# An antibody Fv against a Rhizophagus HMG box protein

Our target was an HMG box domain-containing protein from Rhizophagus, possibly just one domain of it. The site combined a proline-containing loop near the N-terminus with several helices.

Target sequence: MSKGVIPVENLAVTLINKLNRRNIFPPLFNNPESFVPPIDSKKKPFNSFLICRRNVYKESNRKGNHNMRVICKAASILWNNATLEEKNVYKEIADRVYEIYLLRSGTFNFKLNIPFPKEPPPRPPSATNHKKDLNRSKIYFLLN

Starting antibody Fv: VH: QVQLVQSGAELKKPGASVKLSCKASGYTFSRYTISWVKQATGQGLEWIGEIILVYDETYYNEKFKGRATLTADKSTSTAYMELRSLRSEDSAVYFCARKDFFTGNTIWGTGTTVTVSS VL: DIQMTQSPSSLSASVGDRVTITCKASDHLGDLIAWYQQKPGQAPRLLISGTSYRQTGVPSRFSGSGTGKDYTLTISSLQPEDFATYYCQQLDGDPYTFGGGTKVEIK

Structure prediction before any mutation:
């Protein structure tokens, strides 16, 4: 019996019961570009779990919870209990994030600059800048 | 090209049932959510429900629960909405729409007019 | 259910006018609101998602803003092709309710 983890885990379970899981699995809108770190940062691009956790964070904030320790634990519980298909949706987003990261990080010569519009970090979205981390992907699957 | 082509107009009597189809093309049908929306003549839009094909889950507006059934046939890339016990107030155009979790875009079907008259 | 009160229900405007359409939610929304344009005999067209994200192919004269319960669609300089009915939709929780619509007509 682990007595040292009960308060945070109990708070996380309570939070999970308040969340609308349908806003997390699947997400409504996750612009892959918003998860790519700035050029020249040492930060890695978001993996599938971290993308999910951002969605848990946004949903938690909608439900009035801003406690990051509780939110992070809730995200871990939700992710560990998610089905393969639920995880695979986030993996698809993460794969696109990683693809953009590789193209932006610049080991490719000028041939690769043509397919992507260059947008300097931090990104000023056209007419709309969401500092709430909600971004949109405009055309990634439609190009193919 | 992504397209949602809906079945043709339906004329029904009160108490009957109707099953509307929404044929998808130009994308991997089983990976997206299909929503259904009602628009009565000259009126606003009303969400009926959705089928989350990647999870095989369905969700309904409580107003329509018990009368509406959402299904899909992945082998024909076709979503269906059945509405039972039709009333005159069910006369409307019914749309299917595909939600895209990457872009946030919604692609709407062509719409099906259902007329319920005695 | 989250109610979306859209205003005005109709308005008359001239080409070049600035048009503002509002939606008020009965409960706080995050950034999960969309705006649609619908012309007669057509399906709705998504203009803006996530409160302020303009969709590909939507002219820059369309913008969205808002927070909490109060959300706005603005058309900065109305064009002839913009005479249509506009709807908001909240996507925060099912049922995913729409506003009642705003018909924008030629003055």
């Amino acid at each position: 019996m682990s007595k040292g983890v009960i308060p945070v885990e109990n708070l996380a379970v309570t939070l999970i019961n308040k969340l609308n899981r349908r806003n997390i699995f699947p997400p409504l809108f996750n612009n892959p570009e918003s998860f790519v770190p700035p050029i020249d940062s040492k930060k890695k691009p978001f993996n599938s779990f971290l993308i999910c956790r951002r969605n848990v964070y946004k949903e938690s904030n909608r439900k009035g919870n801003h406690n990051m320790r509780v939110i992070c634990k809730a995200a871990s519980i939700l992710w560990n209990n998610a089905t393969l298909e639920e995880k695979n949706v986030y993996k698809e987003i993460a794969d696109r994030v990683y693809e953009i990261y590789l193209l932006r990080s610049g080991t490719f010569n000028f041939k690769l600059n043509i397919p992507f519009p260059k947008e300097p970090p931090p990104r000023p979205p056209s007419a709309t800048n969401h500092k709430k981390d909600l971004n949109r992907s405009k055309i990634y699957f439609l190009l193919n | 090209q992504v397209q949602l082509v809906q079945s043709g107009a339906e004329l029904k009597k009160p108490g009957a049932s109707v099953k509307l189809s929404c044929k998808a093309s130009g994308y991997t049908f089983s990976r997206y959510t299909i929503s259904w929306v009602k628009q009565a003549t000259g009126q606003g839009l009303e969400w009926i429900g959705e089928i989350i094909l990647v999870y095989d889950e369905t969700y309904y507006n409580e107003k329509f629960k018990g009368r509406a059934t959402l299904t899909a046939d992945k082998s024909t890339s076709t979503a269906y909405m059945e509405l039972r016990s039709l009333r005159s107030e069910d006369s409307a155009v019914y749309f299917c729409a595909r939600k895209d979790f990457f872009t946030g875009n919604t692609i709407w079907g062509t719409g099906t007019t259902v007329t319920v008259s005695s | 259910d989250i109610q979306m009160t859209q205003s005005p229900s109709s308005l008359s405007a001239s080409v070049g006018d600035r048009v503002t359409i509002t939606c008020k939610a009965s409960d706080h929304l995050g950034d999960l609101i969309a705006w649609y344009q619908q012309k007669p005999g057509q399906a709705p067209r998504l203009l803006i998602s996530g409160t302020s994200y303009r969709q590909t192919g939507v002219p820059s004269r369309f913008s969205g803003s808002g927070t909490g319960k109060d959300y706005t669609l603005t058309i900065s300089s109305l064009q002839p092709e913009d005479f249509a009915t506009y709807y908001c939709q909240q996507l925060d929780g099912d049922p995913y309710t729409f506003g009642g619509g705003t018909k924008v007509e030629i003055k």

Residues are numbered sequentially along each chain. Every structure and every verdict on binding came from computation, with nothing measured. Each variant was compared with the template, meaning the best design so far.

## CDR-H2 and the light-chain loops

We begin with heavy-chain p.Glu50Ser, which was predicted to bind far more weakly. The glutamate had formed a salt bridge with target Arg22, whereas the variant could not be placed on the target with confidence. Serine, short and neutral, presumably could not replace that charge pairing.

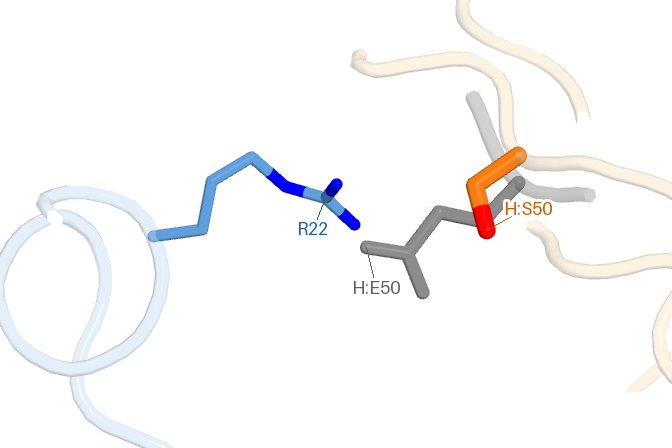
Heavy-chain p.Glu50Ser overlaid on the template's pose near target Arg22, with the old side chain gray, the new one orange and target residues blue. These views use one predicted model apiece and draw its polar contacts as dashes; the text goes by what most predictions agree on, which may be fewer bonds.

Light-chain p.Gly30Gln was predicted to be harmless, though no improvement. Glycine had only grazed target Arg62, and glutamine packed against it. However, the pose shifted and light-chain Leu32 lost target Leu28, so gain and loss may have cancelled. The template stayed.

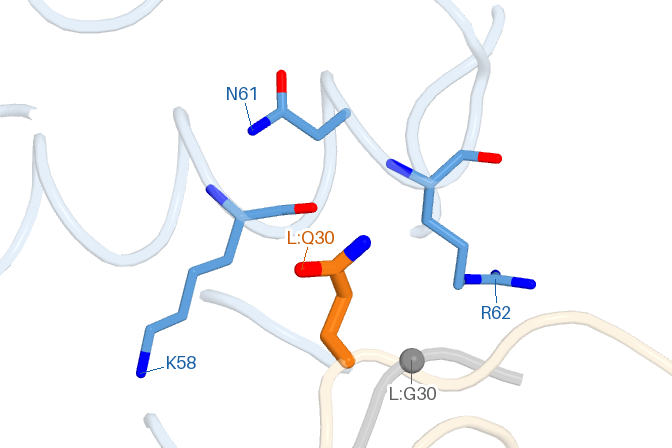
Light-chain p.Gly30Gln with target Lys58, Asn61 and Arg62.

With heavy-chain p.Tyr59Glu, binding was predicted to be severely impaired. Tyrosine had rested against target Arg22, and glutamate yielded no reliable pose. An acid might look like a natural partner, but the arginine already had two. It probably benefited more from an aromatic face here.

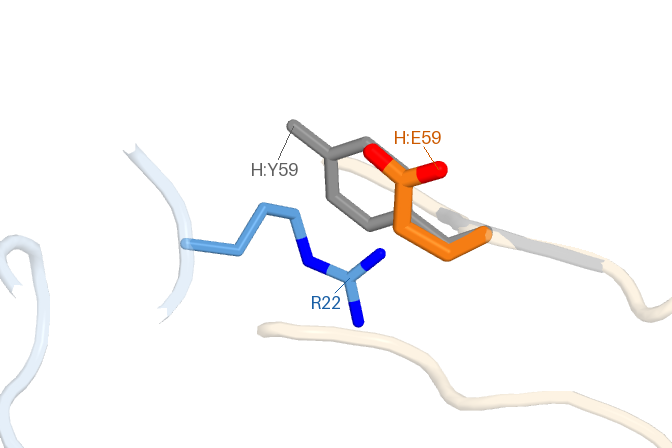
Heavy-chain p.Tyr59Glu overlaid on the template's pose, with target Arg22.

Heavy-chain p.Val54Leu left predicted binding about the same. Valine had packed against target Val89, while leucine only brushed Val89 and Glu85 in a shifted pose. The extra carbon apparently bought nothing, and valine was retained.

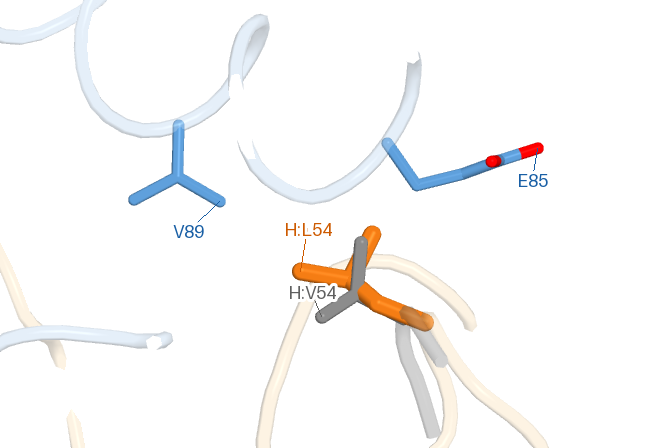
Heavy-chain p.Val54Leu with target Glu85 and Val89.

Light-chain p.Asp94Gly was predicted to diminish binding sharply. Aspartate had supplied the other salt bridge to target Arg22, and with glycine no trustworthy pose emerged. Losing the charge was the likely cause, although glycine may also have loosened the loop.

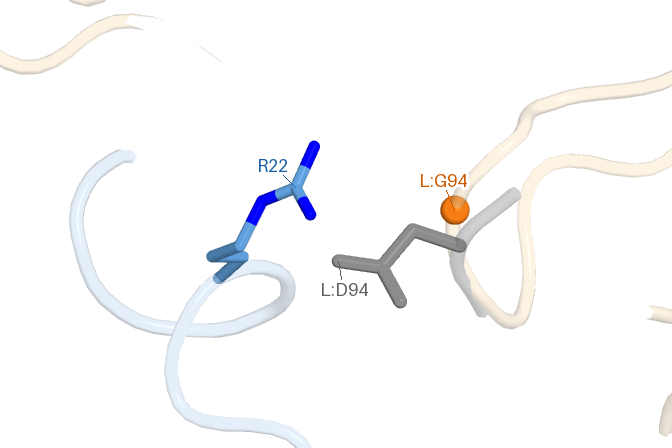
Light-chain p.Asp94Gly with target Arg22.

## CDR-L2

Light-chain p.Tyr53Phe was predicted to bind about as tightly as the template. Tyrosine had touched target Phe29 and Arg136, while phenylalanine kept only Phe29 as the pose moved. The hydroxyl seemed dispensable.

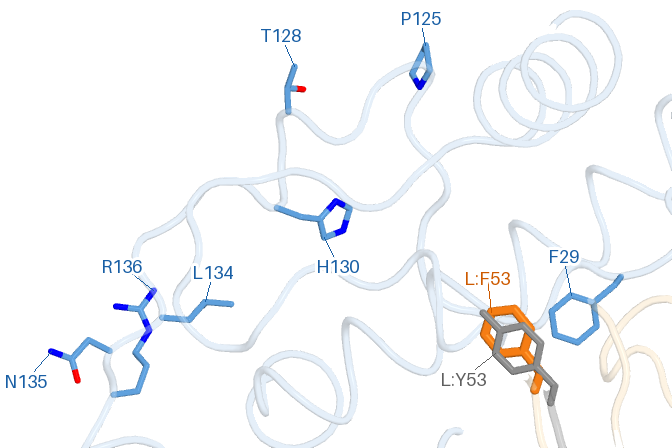
Light-chain p.Tyr53Phe with target residues including Phe29 and Arg136.

At the same position, light-chain p.Tyr53Leu also made little predicted difference. The pose shifted, and leucine held neither of the tyrosine's contacts nor any other steady one. Even the ring, it appeared, contributed little.

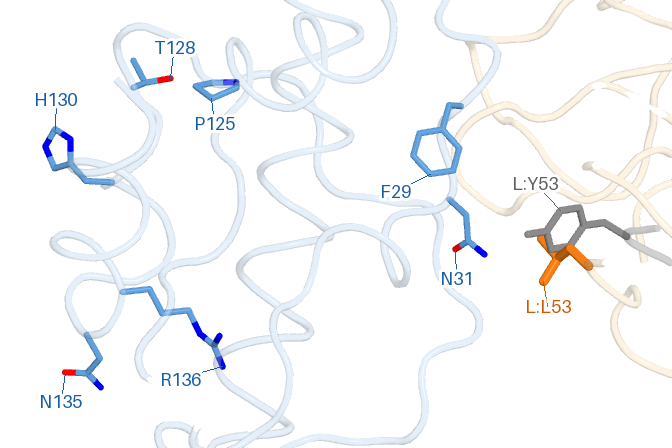
Light-chain p.Tyr53Leu with target residues including Phe29, Asn31 and Arg136.

Next door, light-chain p.Ser52Glu was predicted to be neutral. Serine had just reached target His130, and glutamate found no lasting partner. The pose shifted, costing light-chain Asp92 its backbone hydrogen bond to target Asn23. This loop seemed peripheral, and none of its mutations was carried forward.

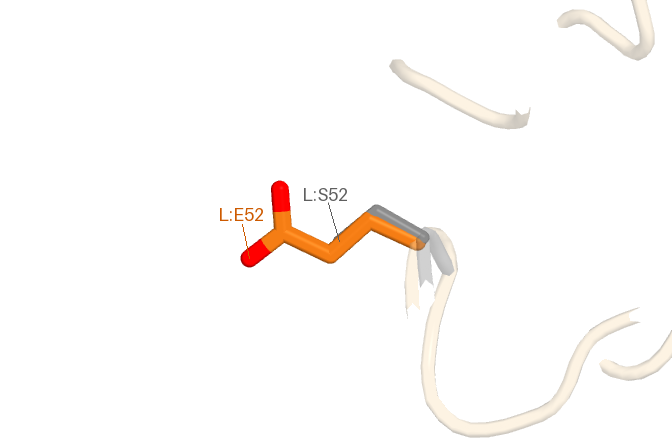
Light-chain p.Ser52Glu, with the template overlaid on the new pose and no target residue near enough to draw.

## CDR-H3 and CDR-L1

Heavy-chain p.Asp100Tyr was predicted to be very harmful. Aspartate had made only glancing contact with target Leu28, yet the tyrosine variant had no dependable pose. So faint a contact could not explain the result. Perhaps the ring crowded the interface, or the aspartate had helped shape its own loop.

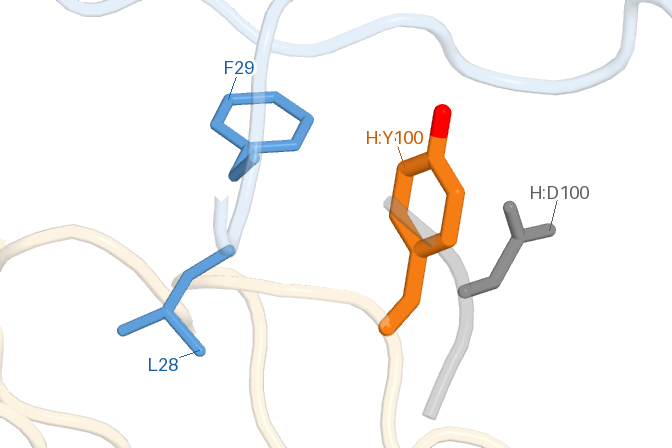
Heavy-chain p.Asp100Tyr overlaid on the template's pose, with target Leu28 and Phe29.

Light-chain p.Ile33Leu was predicted to improve binding, and this variant became the template. Neither side chain steadily touched the target. The only gain lay elsewhere, where heavy-chain Arg31 packed against its salt-bridge partner, target Glu92. The contacts offered no direct explanation, though altered packing within the antibody was one possibility.

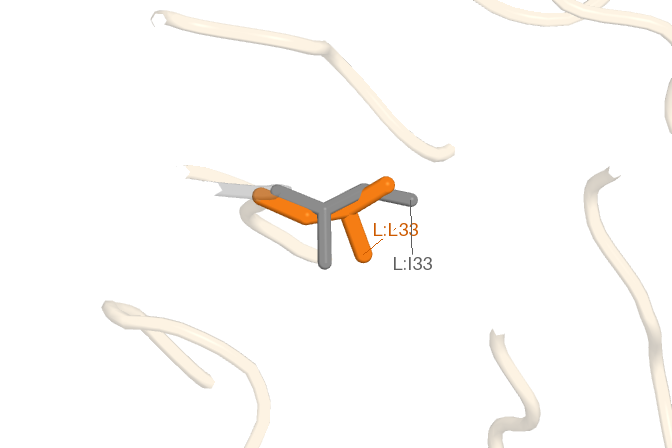
Light-chain p.Ile33Leu, with no target residue near enough to draw.

On that background, heavy-chain p.Phe102Ile was predicted to boost binding and was carried forward. Phenylalanine had packed against target Pro32, Glu92 and Ile93, with backbone-to-backbone hydrogen bonds to Asn30 and Asn31. Isoleucine packed against target Arg96 instead. Neighbouring heavy-chain Phe101 gained target Glu92 but lost its backbone bond to Asn30. The smaller, branched side chain may have let the loop settle differently, but these contacts did not obviously account for the gain.

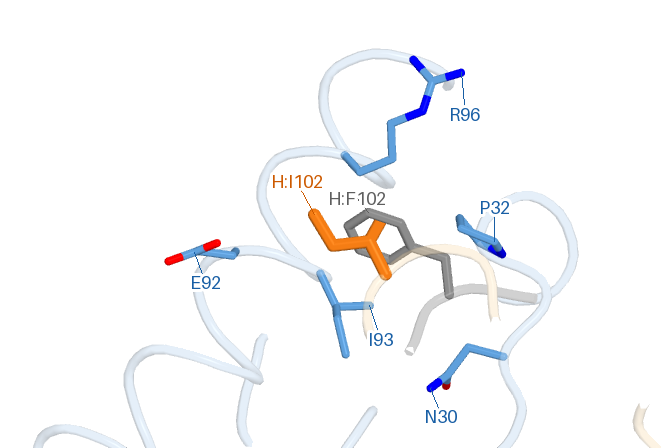
Heavy-chain p.Phe102Ile with target Asn30, Pro32, Glu92, Ile93 and Arg96.

## CDR-L3

The light-chain p.Asp92Ala variant was predicted to bind more tightly and took over as the template. Aspartate had formed a salt bridge with target Arg62 and an additional hydrogen bond to Asn23, but sat near the like-charged target Glu59. Alanine kept the backbone hydrogen bonds to target Asn20 and Asn23 and packed against Arg62. Relief from repulsion may have outweighed the lost bridge.

Other contacts moved too. Heavy-chain Phe101 gained target Pro26, while heavy-chain Ile102 exchanged Arg96 for Pro32 and a backbone bond to Asn30. Light-chain Asp31 and Leu32 both let go of target Arg62.

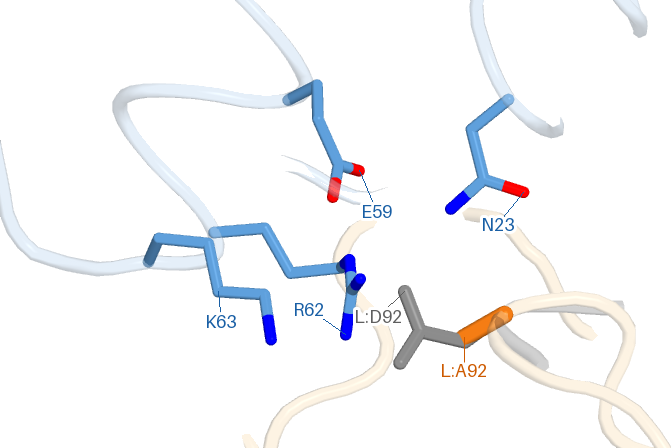
Light-chain p.Asp92Ala with target Asn23, Glu59, Arg62 and Lys63.

Light-chain p.Ala92Ile was predicted to impair binding greatly, so alanine stayed. Isoleucine added packing against target Asn23 to the Arg62 contact, but lost the backbone bond to Asn20. The pose shifted, separating heavy-chain Ile102 from target Pro32, light-chain Asp31 from target Lys58, and light-chain Leu32 from target Asn23. The added bulk probably did not fit.

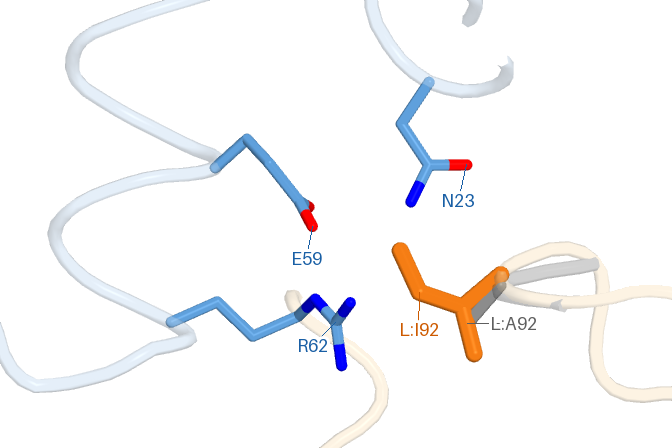
Light-chain p.Ala92Ile, with the template overlaid on the new pose, beside target Asn23, Glu59 and Arg62.

Much weaker binding was also predicted for light-chain p.Ala92Met, which was set aside. Methionine reached past target Arg62 to Lys63, and again the Asn20 bond disappeared. Light-chain Asp31 and Leu32 regained target Arg62, but light-chain His28 lost its backbone bond there. Heavy-chain Ile102 traded target Asn30 and Pro32 back for Arg96. Taken together, the variants suggested that this position suited a small, uncharged residue.

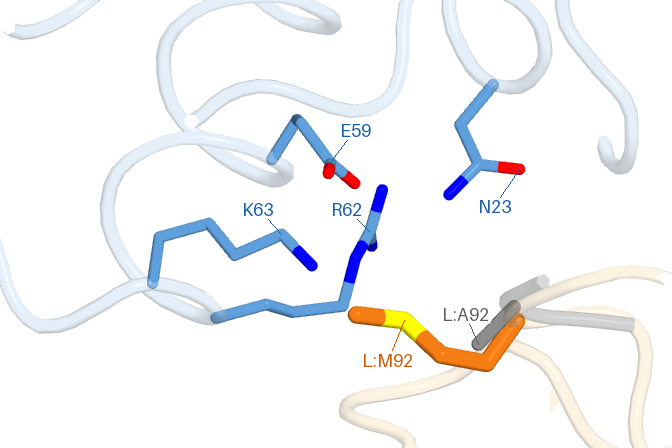
Light-chain p.Ala92Met with target Asn23, Glu59, Arg62 and Lys63.

## The whole interface

The best design combined light-chain p.Ile33Leu and p.Asp92Ala with heavy-chain p.Phe102Ile. Its interface was confidently modelled, and it was predicted to bind far more tightly than the starting antibody.

Final sequence: VH: QVQLVQSGAELKKPGASVKLSCKASGYTFSRYTISWVKQATGQGLEWIGEIILVYDETYYNEKFKGRATLTADKSTSTAYMELRSLRSEDSAVYFCARKDFITGNTIWGTGTTVTVSS VL: DIQMTQSPSSLSASVGDRVTITCKASDHLGDLLAWYQQKPGQAPRLLISGTSYRQTGVPSRFSGSGTGKDYTLTISSLQPEDFATYYCQQLAGDPYTFGGGTKVEIK

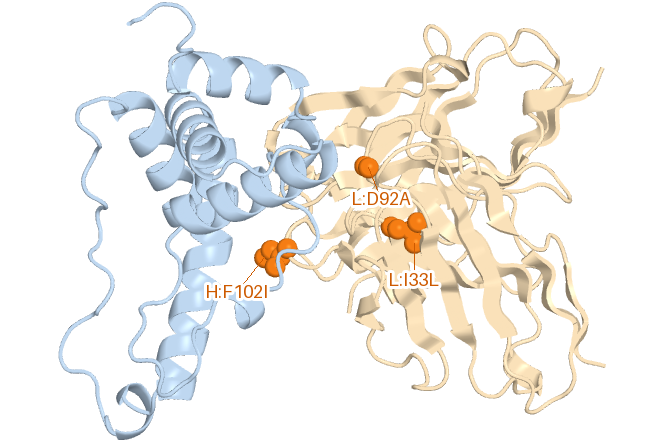
The final complex, with the target pale blue, the antibody pale orange and the mutated side chains as orange spheres.

So what did this target want? The predictions favored surrounding target Arg22 with two acids, heavy-chain Glu50 and light-chain Asp94, and the ring of heavy-chain Tyr59. Light-chain Tyr96 added a hydrogen bond. They also favored alanine at light-chain 92, with its backbone bonded to target Asn20 and Asn23, leucine at light-chain 33, and isoleucine at heavy-chain 102, against target Pro32 and Ile93.

In the final model, heavy-chain Tyr55 and Phe101 covered target Pro26 and Val89, and light-chain Leu32 and Leu91 covered target Leu28 and Phe29, although none of these four antibody residues was varied.

The predictions argued against stripping Arg22 of its partners, putting tyrosine at heavy-chain 100, or placing an acid or a large side chain at light-chain 92.